# Designing a minibinder against RsfS

The target is the ribosomal silencing factor RsfS from Bacteroidota.

Target sequence: MSEIISREKVTNLSEAIIFGIQEKKGKDICVLDLRHLENPSCDYFIICSGDSSTHVKAIAESVSEETRKLLNDKPWHIEGLENSEWILLDYVNIVVHVFLPHVRDFYNIEELWADAKIKVYQNIE

Starting binder sequence: MSEEEEEEYKEKKKEFREIIEEVLEEYDIEELSSSDIKEVYLKVIEKADKEMDKLAPFEIMEVYGELKEQ

Backbone model:
Amino acid sequence: MSEIISREKVTNLSEAIIFGIQEKKGKDICVLDLRHLENPSCDYFIICSGDSSTHVKAIAESVSEETRKLLNDKPWHIEGLENSEWILLDYVNIVVHVFLPHVRDFYNIEELWADAKIKVYQNIE
Amino acid sequence: MSEEEEEEYKEKKKEFREIIEEVLEEYDIEELSSSDIKEVYLKVIEKADKEMDKLAPFEIMEVYGELKEQ
């Protein structure tokens, strides 16, 4: 179980993303480290949940805002904003997934990368 | 992102979605299960460019949703 990230401790993109998720109380934060897998297409997946489409969108916007403020970094592409049931932010080497819980449970994308090293972050509250 | 980079991405995405459609033809999309989705994912990444694997879960469900609406 990993700690809550404070602004002054942010030194890299993954920390800025997690900070942005935590700022909007994103839940069930999970980091999949893919770097040791054969020919990985990116370094990390960062996965979290929001309680509603409005919350999912707010989390995604916070991630984008905080990565820009803290590191001057912006996503290459964002997908899913229209319905906000599943938003994907593509930072090239890190892909962020923000889900509604039932969408996350149906896909269970963590199981697809079960060989990844997993780090889970504490929910705020 | 330049106009050229954006166009290349759209083209790669189009090719990727065509592969997804081809794989989904093997399945009854009206009764697709969570375990079926995992099979689709594995078949798609076997056929597609490796760089698209990171986007596969999202794109599979986008294509699936579009096909169900037809």

Every structure and effect on binding described here is predicted by computation, not measured.

## Round 1: L55Y

Binder L55, in helix 3, rests against target L88. What does a tyrosine do here?

The variant is expected to bind about as well as the template, meaning the best design so far, so the starting sequence stays. Y55 keeps target L88, reaches H77 and hydrogen-bonds to D90. Added contacts alone do not guarantee a predicted gain.

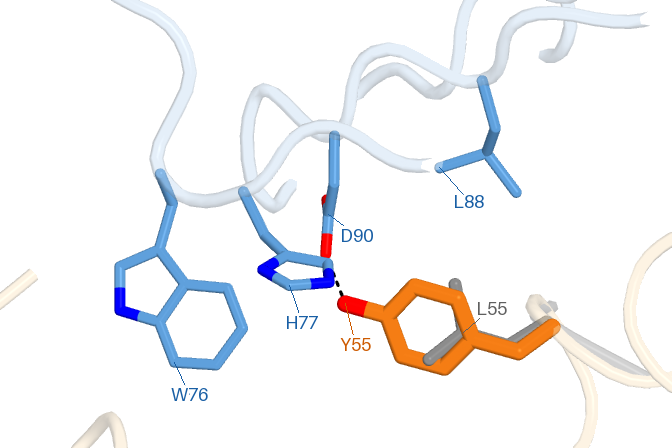
L55Y, with the old side chain in gray, the new one in orange and target W76, H77, L88 and D90 in blue. Only one of the repeated predictions is pictured each time, with dashes for its possible hydrogen bonds; the discussion ignores those that don't recur across predictions.

## Round 2: F58P

Binder F58, in helix 3, lies across target E79, G80, W86 and L88. How does proline compare?

A weaker binder is expected, and the change is dropped. No reliable bound arrangement emerges. Proline removes a broad aromatic surface and lacks the backbone NH that helices use for hydrogen bonding; either could contribute.

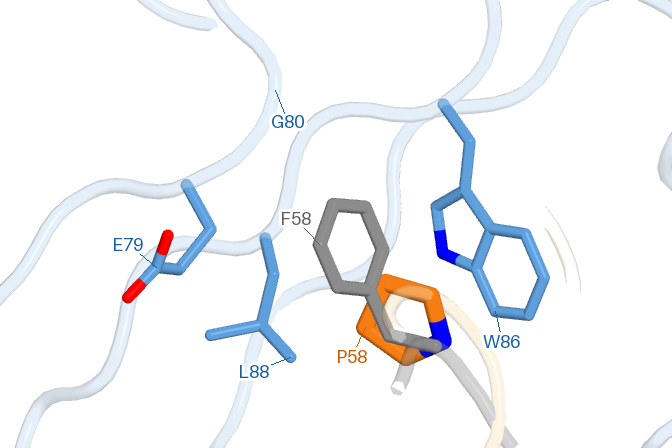
F58P beside target E79, G80, W86 and L88.

## Round 3: D53H+K54Q

In binder helix 3, D53 only grazes target S41 and W113. Its neighbor K54 forms a salt bridge with target D90, hydrogen-bonds to S41 and V92, and touches C42, F45 and V95. What follows from changing both?

The pair is expected to make a weaker binder, and its placement is uncertain. Neutral glutamine cannot keep the salt bridge, a plausible cause, although neither change is tested alone.

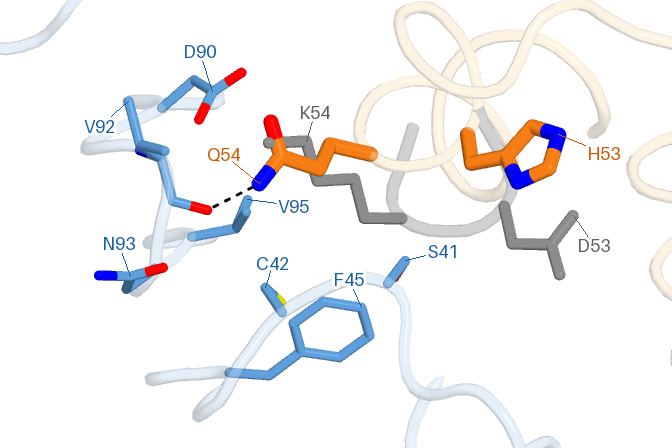
D53H+K54Q near target S41, C42, F45, D90, V92 and V95.

## Round 4: K38H

Binder K38, in helix 2, pairs its charge with target E111 and leans on L112. What happens with histidine?

Predicted binding is essentially unchanged, and the template keeps lysine. H38 gives up the salt bridge but still meets target L112 and hydrogen-bonds to the backbone of Y107, which may compensate.

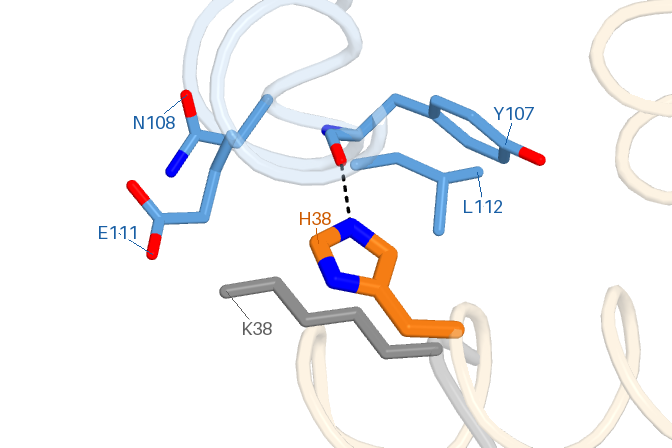
K38H with target Y107, N108, E111 and L112.

## Round 5: S33T+M61P

Binder loop residue S33 skims target F106, while binder M61, in helix 3, nestles against target W86, F106 and Y107. How do threonine and proline fare in their places?

This design is expected to be a weaker binder. It has no dependable pose from which to read contacts. Proline may disturb the helix and its fit against the aromatic rings, but this round cannot separate the two changes.

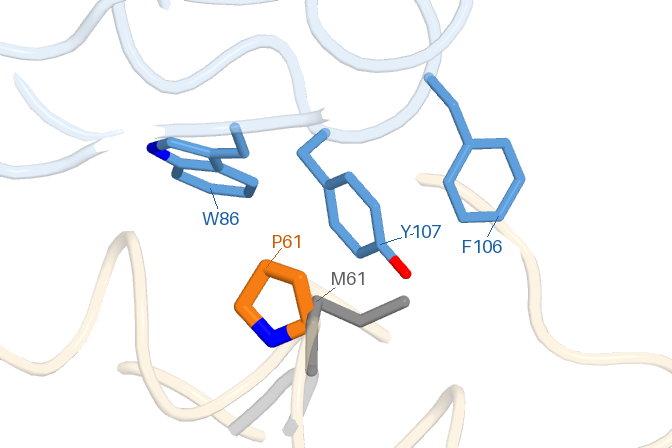
M61P facing target W86, F106 and Y107.

## Round 6: Y41I+E59K

Binder Y41, in helix 2, sits against target L112 and W113. Binder E59, in helix 3, lies near the similarly charged target E79. What is the effect of isoleucine at 41 and lysine at 59?

A much weaker binder is expected, with no trustworthy placement on the target. Lysine should in principle suit a nearby glutamate, so suspicion falls on the lost tyrosine, though the pair alone cannot establish that.

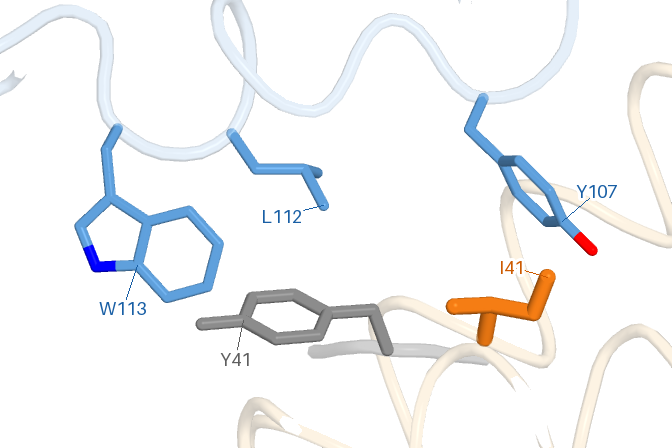
Y41I laid onto the template's pose, with target Y107, L112 and W113.

## Round 7: E5F+P57F

Binder E5, in helix 1, touches target W76, and binder P57, in helix 3, meets target W86, I109 and W113. What if both become phenylalanine?

The result is expected to be a weaker binder. F5 makes no lasting contact, F57 touches target W86, I109 and L112, and binder M61 loses target F106. The cost could come from leaving target W76 or from fitting a rigid ring at 57.

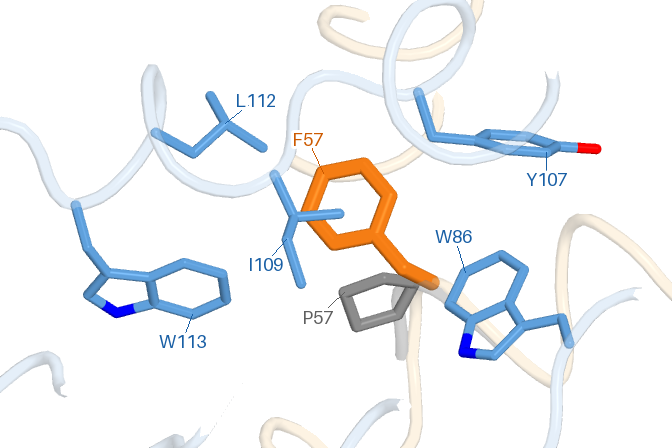
P57F among target W86, Y107, I109, L112 and W113.

## Round 8: Y41I

What happens when binder Y41, the partner of target L112 and W113, becomes isoleucine with nothing else changed?

Y41I alone is expected to give a much weaker binder, again without a reliable pose. It is thus enough to account for round 6, leaving the effect of E59K unknown. A short, branched side chain probably cannot cover the surface that the tyrosine ring reaches, hydrophobic though it is.

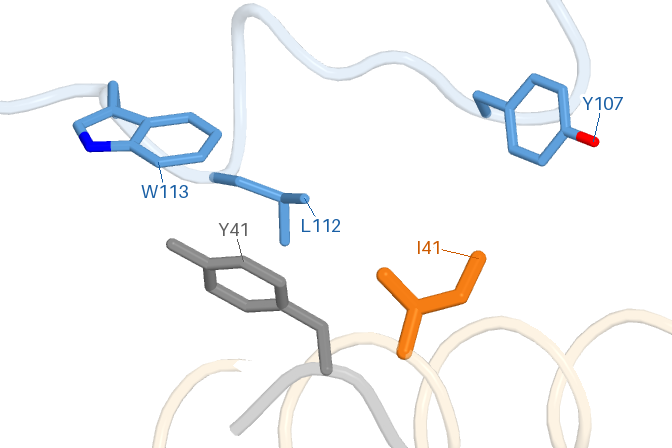
Y41I superimposed on the template's pose, beside target Y107, L112 and W113.

## Round 9: P57L

Binder P57 faces the hydrophobic target residues W86, I109 and W113. How does leucine do there?

This variant is expected to be a much stronger binder, and it becomes the template. L57 keeps target W86 and I109 and trades W113 for Y107 and L112. Leucine probably fills this patch better and may also steady helix 3. Binder M61 loses target F106 here too, so that loss is unlikely to explain round 7 by itself.

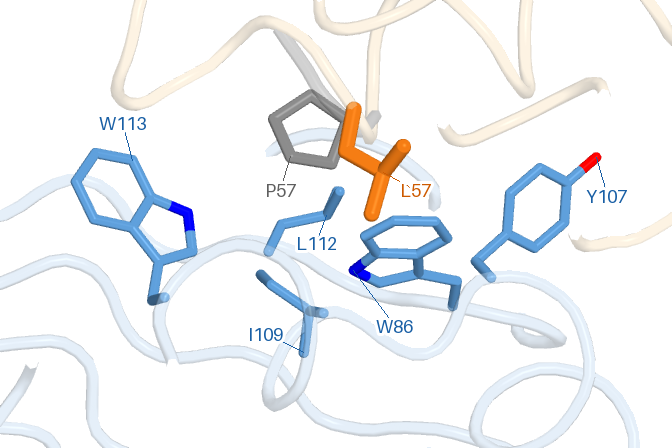
P57L among target W86, Y107, I109, L112 and W113.

## Round 10: F16L+L55Y

Binder F16, in helix 1, has no consistent contact with the target, while binder L55 touches target L88. What comes of leucine at 16 together with tyrosine at 55?

A stronger binder is expected, and both changes join the template. L16 still makes no lasting contact, while Y55 lies against target L88 and hydrogen-bonds to D90. Because L55Y made no difference in round 1, the gain could reflect F16L acting within the binder, the presence of L57, or the combination.

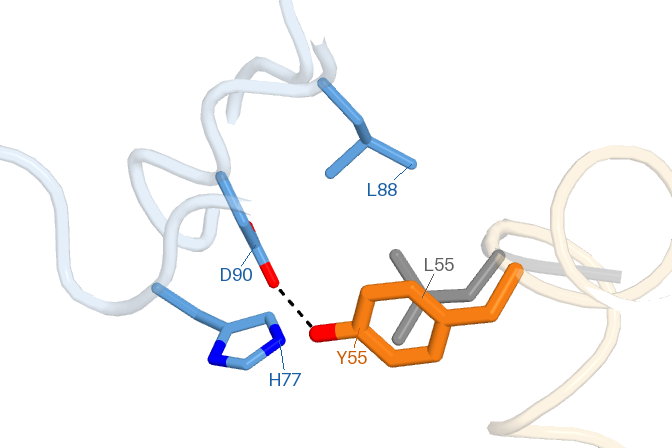
L55Y next to target H77, L88 and D90.

## Round 11: M1P

Binder M1, in the loop that begins the chain, touches target W76. Does proline alter the picture?

Expected binding stays about level, and M1 remains. P1 also touches target W76, and at the tip of the chain proline presumably has little helical structure to disturb.

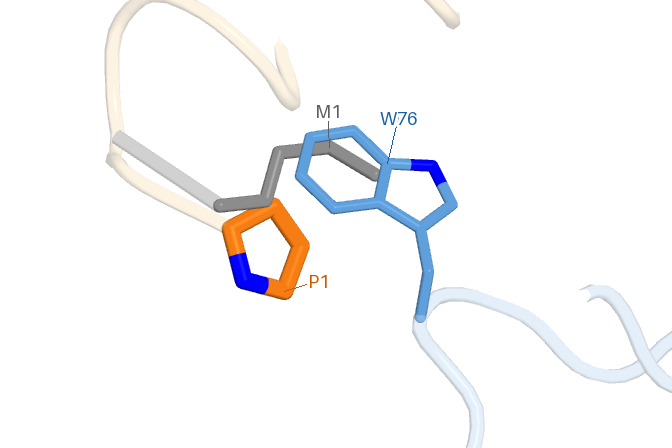
M1P beside target W76.

## Round 12: I37V+M61P

Binder I37, in helix 2, presses against target F106 and Y107, and binder M61 now meets target W86 and Y107. How does the design respond to valine at 37 and proline at 61?

It is expected to be a much weaker binder. V37 keeps the same partners, but P61 retains only target Y107. Binder Y64 also leaves target F106 and hydrogen-bonds to Y107. Shortening both side chains probably loosens the fit against this aromatic patch.

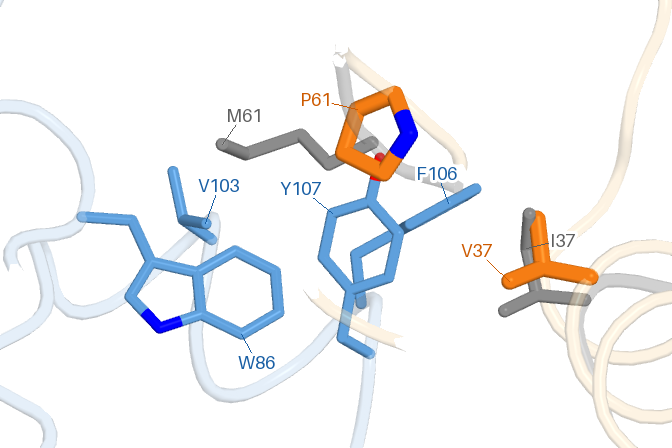
I37V+M61P with target W86, V103, F106 and Y107.

## Round 13: E5V+K13Y

In binder helix 1, E5 touches target W76, and K13 forms a salt bridge with target E79. What do valine and tyrosine bring?

Together they are expected to make a weaker binder. V5 has no stable contact, and Y13 lies against target H77 and hydrogen-bonds to it. That bond may not repay the lost salt bridge and W76 contact, but the share of each change is unknown.

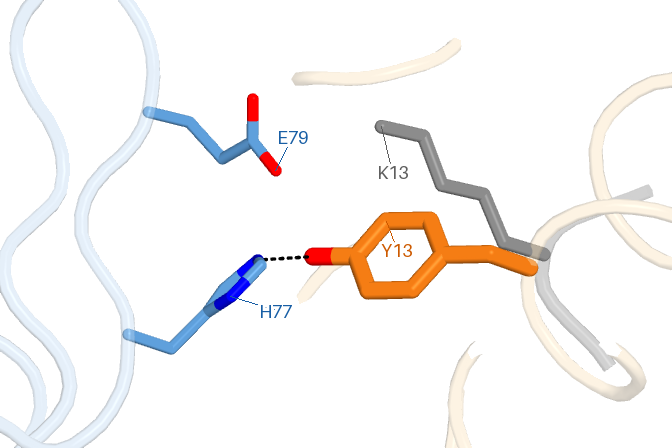
K13Y near target H77 and E79.

## Round 14: S34Q

Binder S34, in helix 2, touches target F106 and hydrogen-bonds to its backbone. What does the longer glutamine do?

The variant is expected to be neither a stronger nor a weaker binder, so serine stays. Q34 hydrogen-bonds to the backbone of target D105 and F106, while binder Y64 loses its contact with F106. These shifts may offset each other.

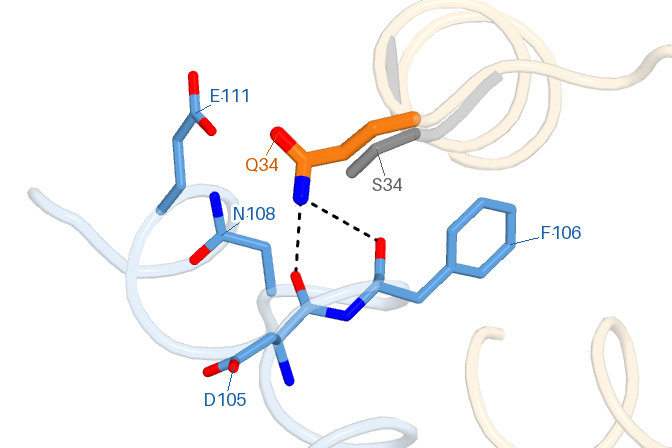
S34Q with target D105, F106, N108 and E111.

## Round 15: M61P

Binder M61 spans target W86 and Y107. What is the effect of proline on its own?

The expectation is a weaker binder. As in round 12, P61 loses target W86, and binder Y64 moves from target F106 to Y107. Lost packing and helix strain are both plausible causes. The drop is smaller than in round 12, suggesting that I37V added a cost there despite keeping its partners.

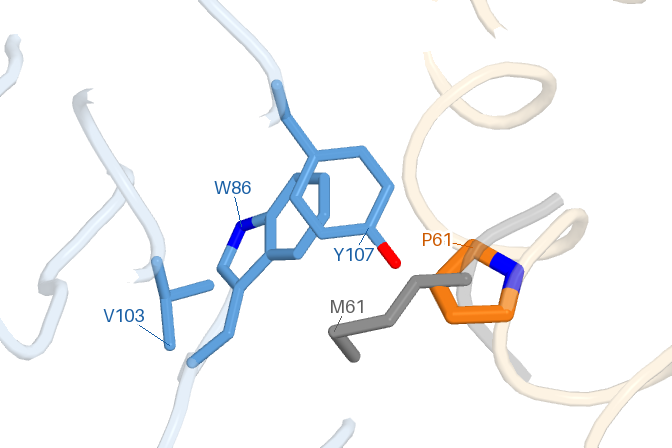
M61P near target W86, V103 and Y107.

## Round 16: M1F+K38H

Binder M1 rests on target W76, while binder K38 forms a salt bridge with target E111 and touches L112. How do phenylalanine at 1 and histidine at 38 compare?

No clear difference in binding is expected, and neither change is kept. F1 adds target V92. H38 touches target N108, E111 and L112 and hydrogen-bonds to the backbone of Y107 and N108. The salt bridge goes, as does the hydrogen bond from binder Y9 to target H77, perhaps making an even trade.

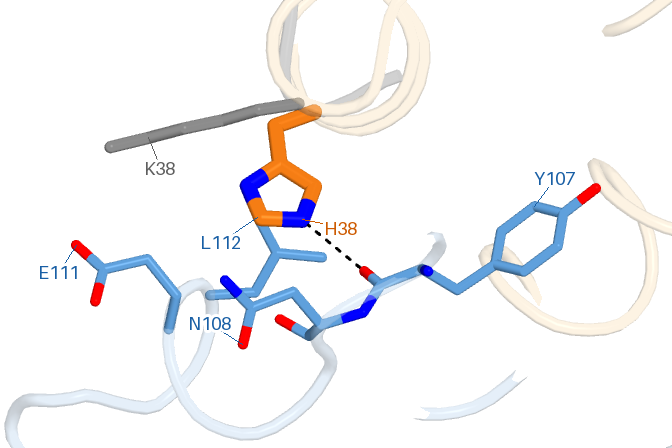
K38H alongside target Y107, N108, E111 and L112.

## Round 17: E5H+F58A

Binder E5 meets target W76, and binder F58 covers target E79, G80, W86 and L88. What results from histidine at 5 and alanine at 58?

This pair is expected to yield a much weaker binder. H5 still touches target W76, but A58 reaches only target W86, and binder Y9 loses its hydrogen bond to target H77. The missing ring at 58 is the likelier cause, though it is not isolated here.

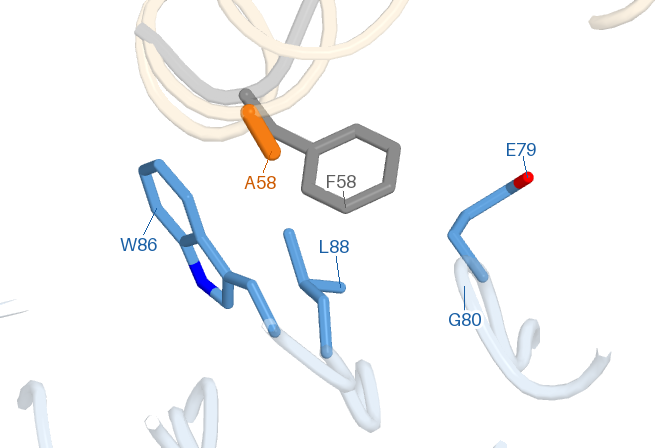
F58A facing target E79, G80, W86 and L88.

## Round 18: F58G

What if binder F58, with its ring against target E79, G80, W86 and L88, becomes glycine as the only change?

A much weaker binder is expected. G58 scarcely reaches target W86, and binder L57 loses that residue too. Together with the proline and alanine variants, this suggests that the ring both fills the site and helps hold its neighbor in place.

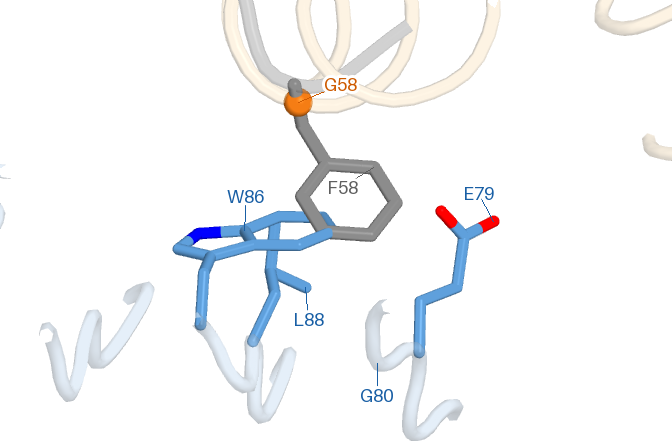
F58G with target E79, G80, W86 and L88.

## Round 19: E51L+E59F

In binder helix 3, E51 only brushes target S41, and E59 sits near the negative charge of target E79. What happens with leucine at 51 and phenylalanine at 59?

The design is expected to be a stronger binder and becomes the template. L51 makes no persistent contact, while F59 settles against target E79, as binder Y55 now does. Hydrogen bonds appear from binder E5 to target W76 and from binder K50 to the backbone of target N39. Replacing charge repulsion with packing is a plausible reason, but neither change is tested alone.

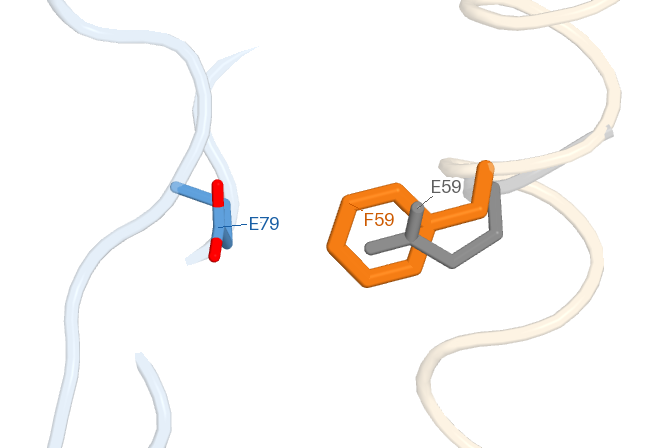
E59F beside target E79.

## The resulting design

The best design overall carries F16L+E51L+L55Y+P57L+E59F. It is expected to be a much stronger binder than the starting design, and its interface is predicted with confidence.

Final binder sequence: MSEEEEEEYKEKKKELREIIEEVLEEYDIEELSSSDIKEVYLKVIEKADKLMDKYALFFIMEVYGELKEQ

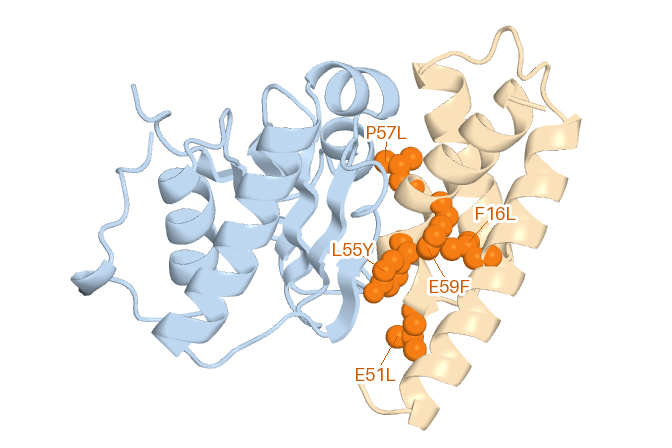
The whole final complex, with the target in pale blue, the binder in pale orange and the side chains that differ from the start as orange spheres.

## What RsfS wants from a binder

The predictions favor close hydrophobic packing against target W86, L88, F106, Y107, I109, L112 and W113. On the binder, that means aromatic rings at 41 and 58, leucine at 57, a long nonpolar side chain such as methionine at 61, and probably isoleucine at 37. P57L is the only gain traced to a single change.

Around this core, they favor side chains suited to the target's acidic residues: binder K54 and Y55 against target D90, and binder K13 and an uncharged F59 against target E79. Support for these choices comes from paired changes and is less certain, as it is for the leucines at 16 and 51. Binder positions 1, 34 and 38 accept the replacements tried with little predicted effect.

The predictions argue against proline at 57, 58 or 61 in helix 3, against smaller side chains at 41 or 58, and, more tentatively, against giving up the lysines at 13 and 54. They also caution against judging a change by its new contacts, since several variants add hydrogen bonds with no expected gain in binding.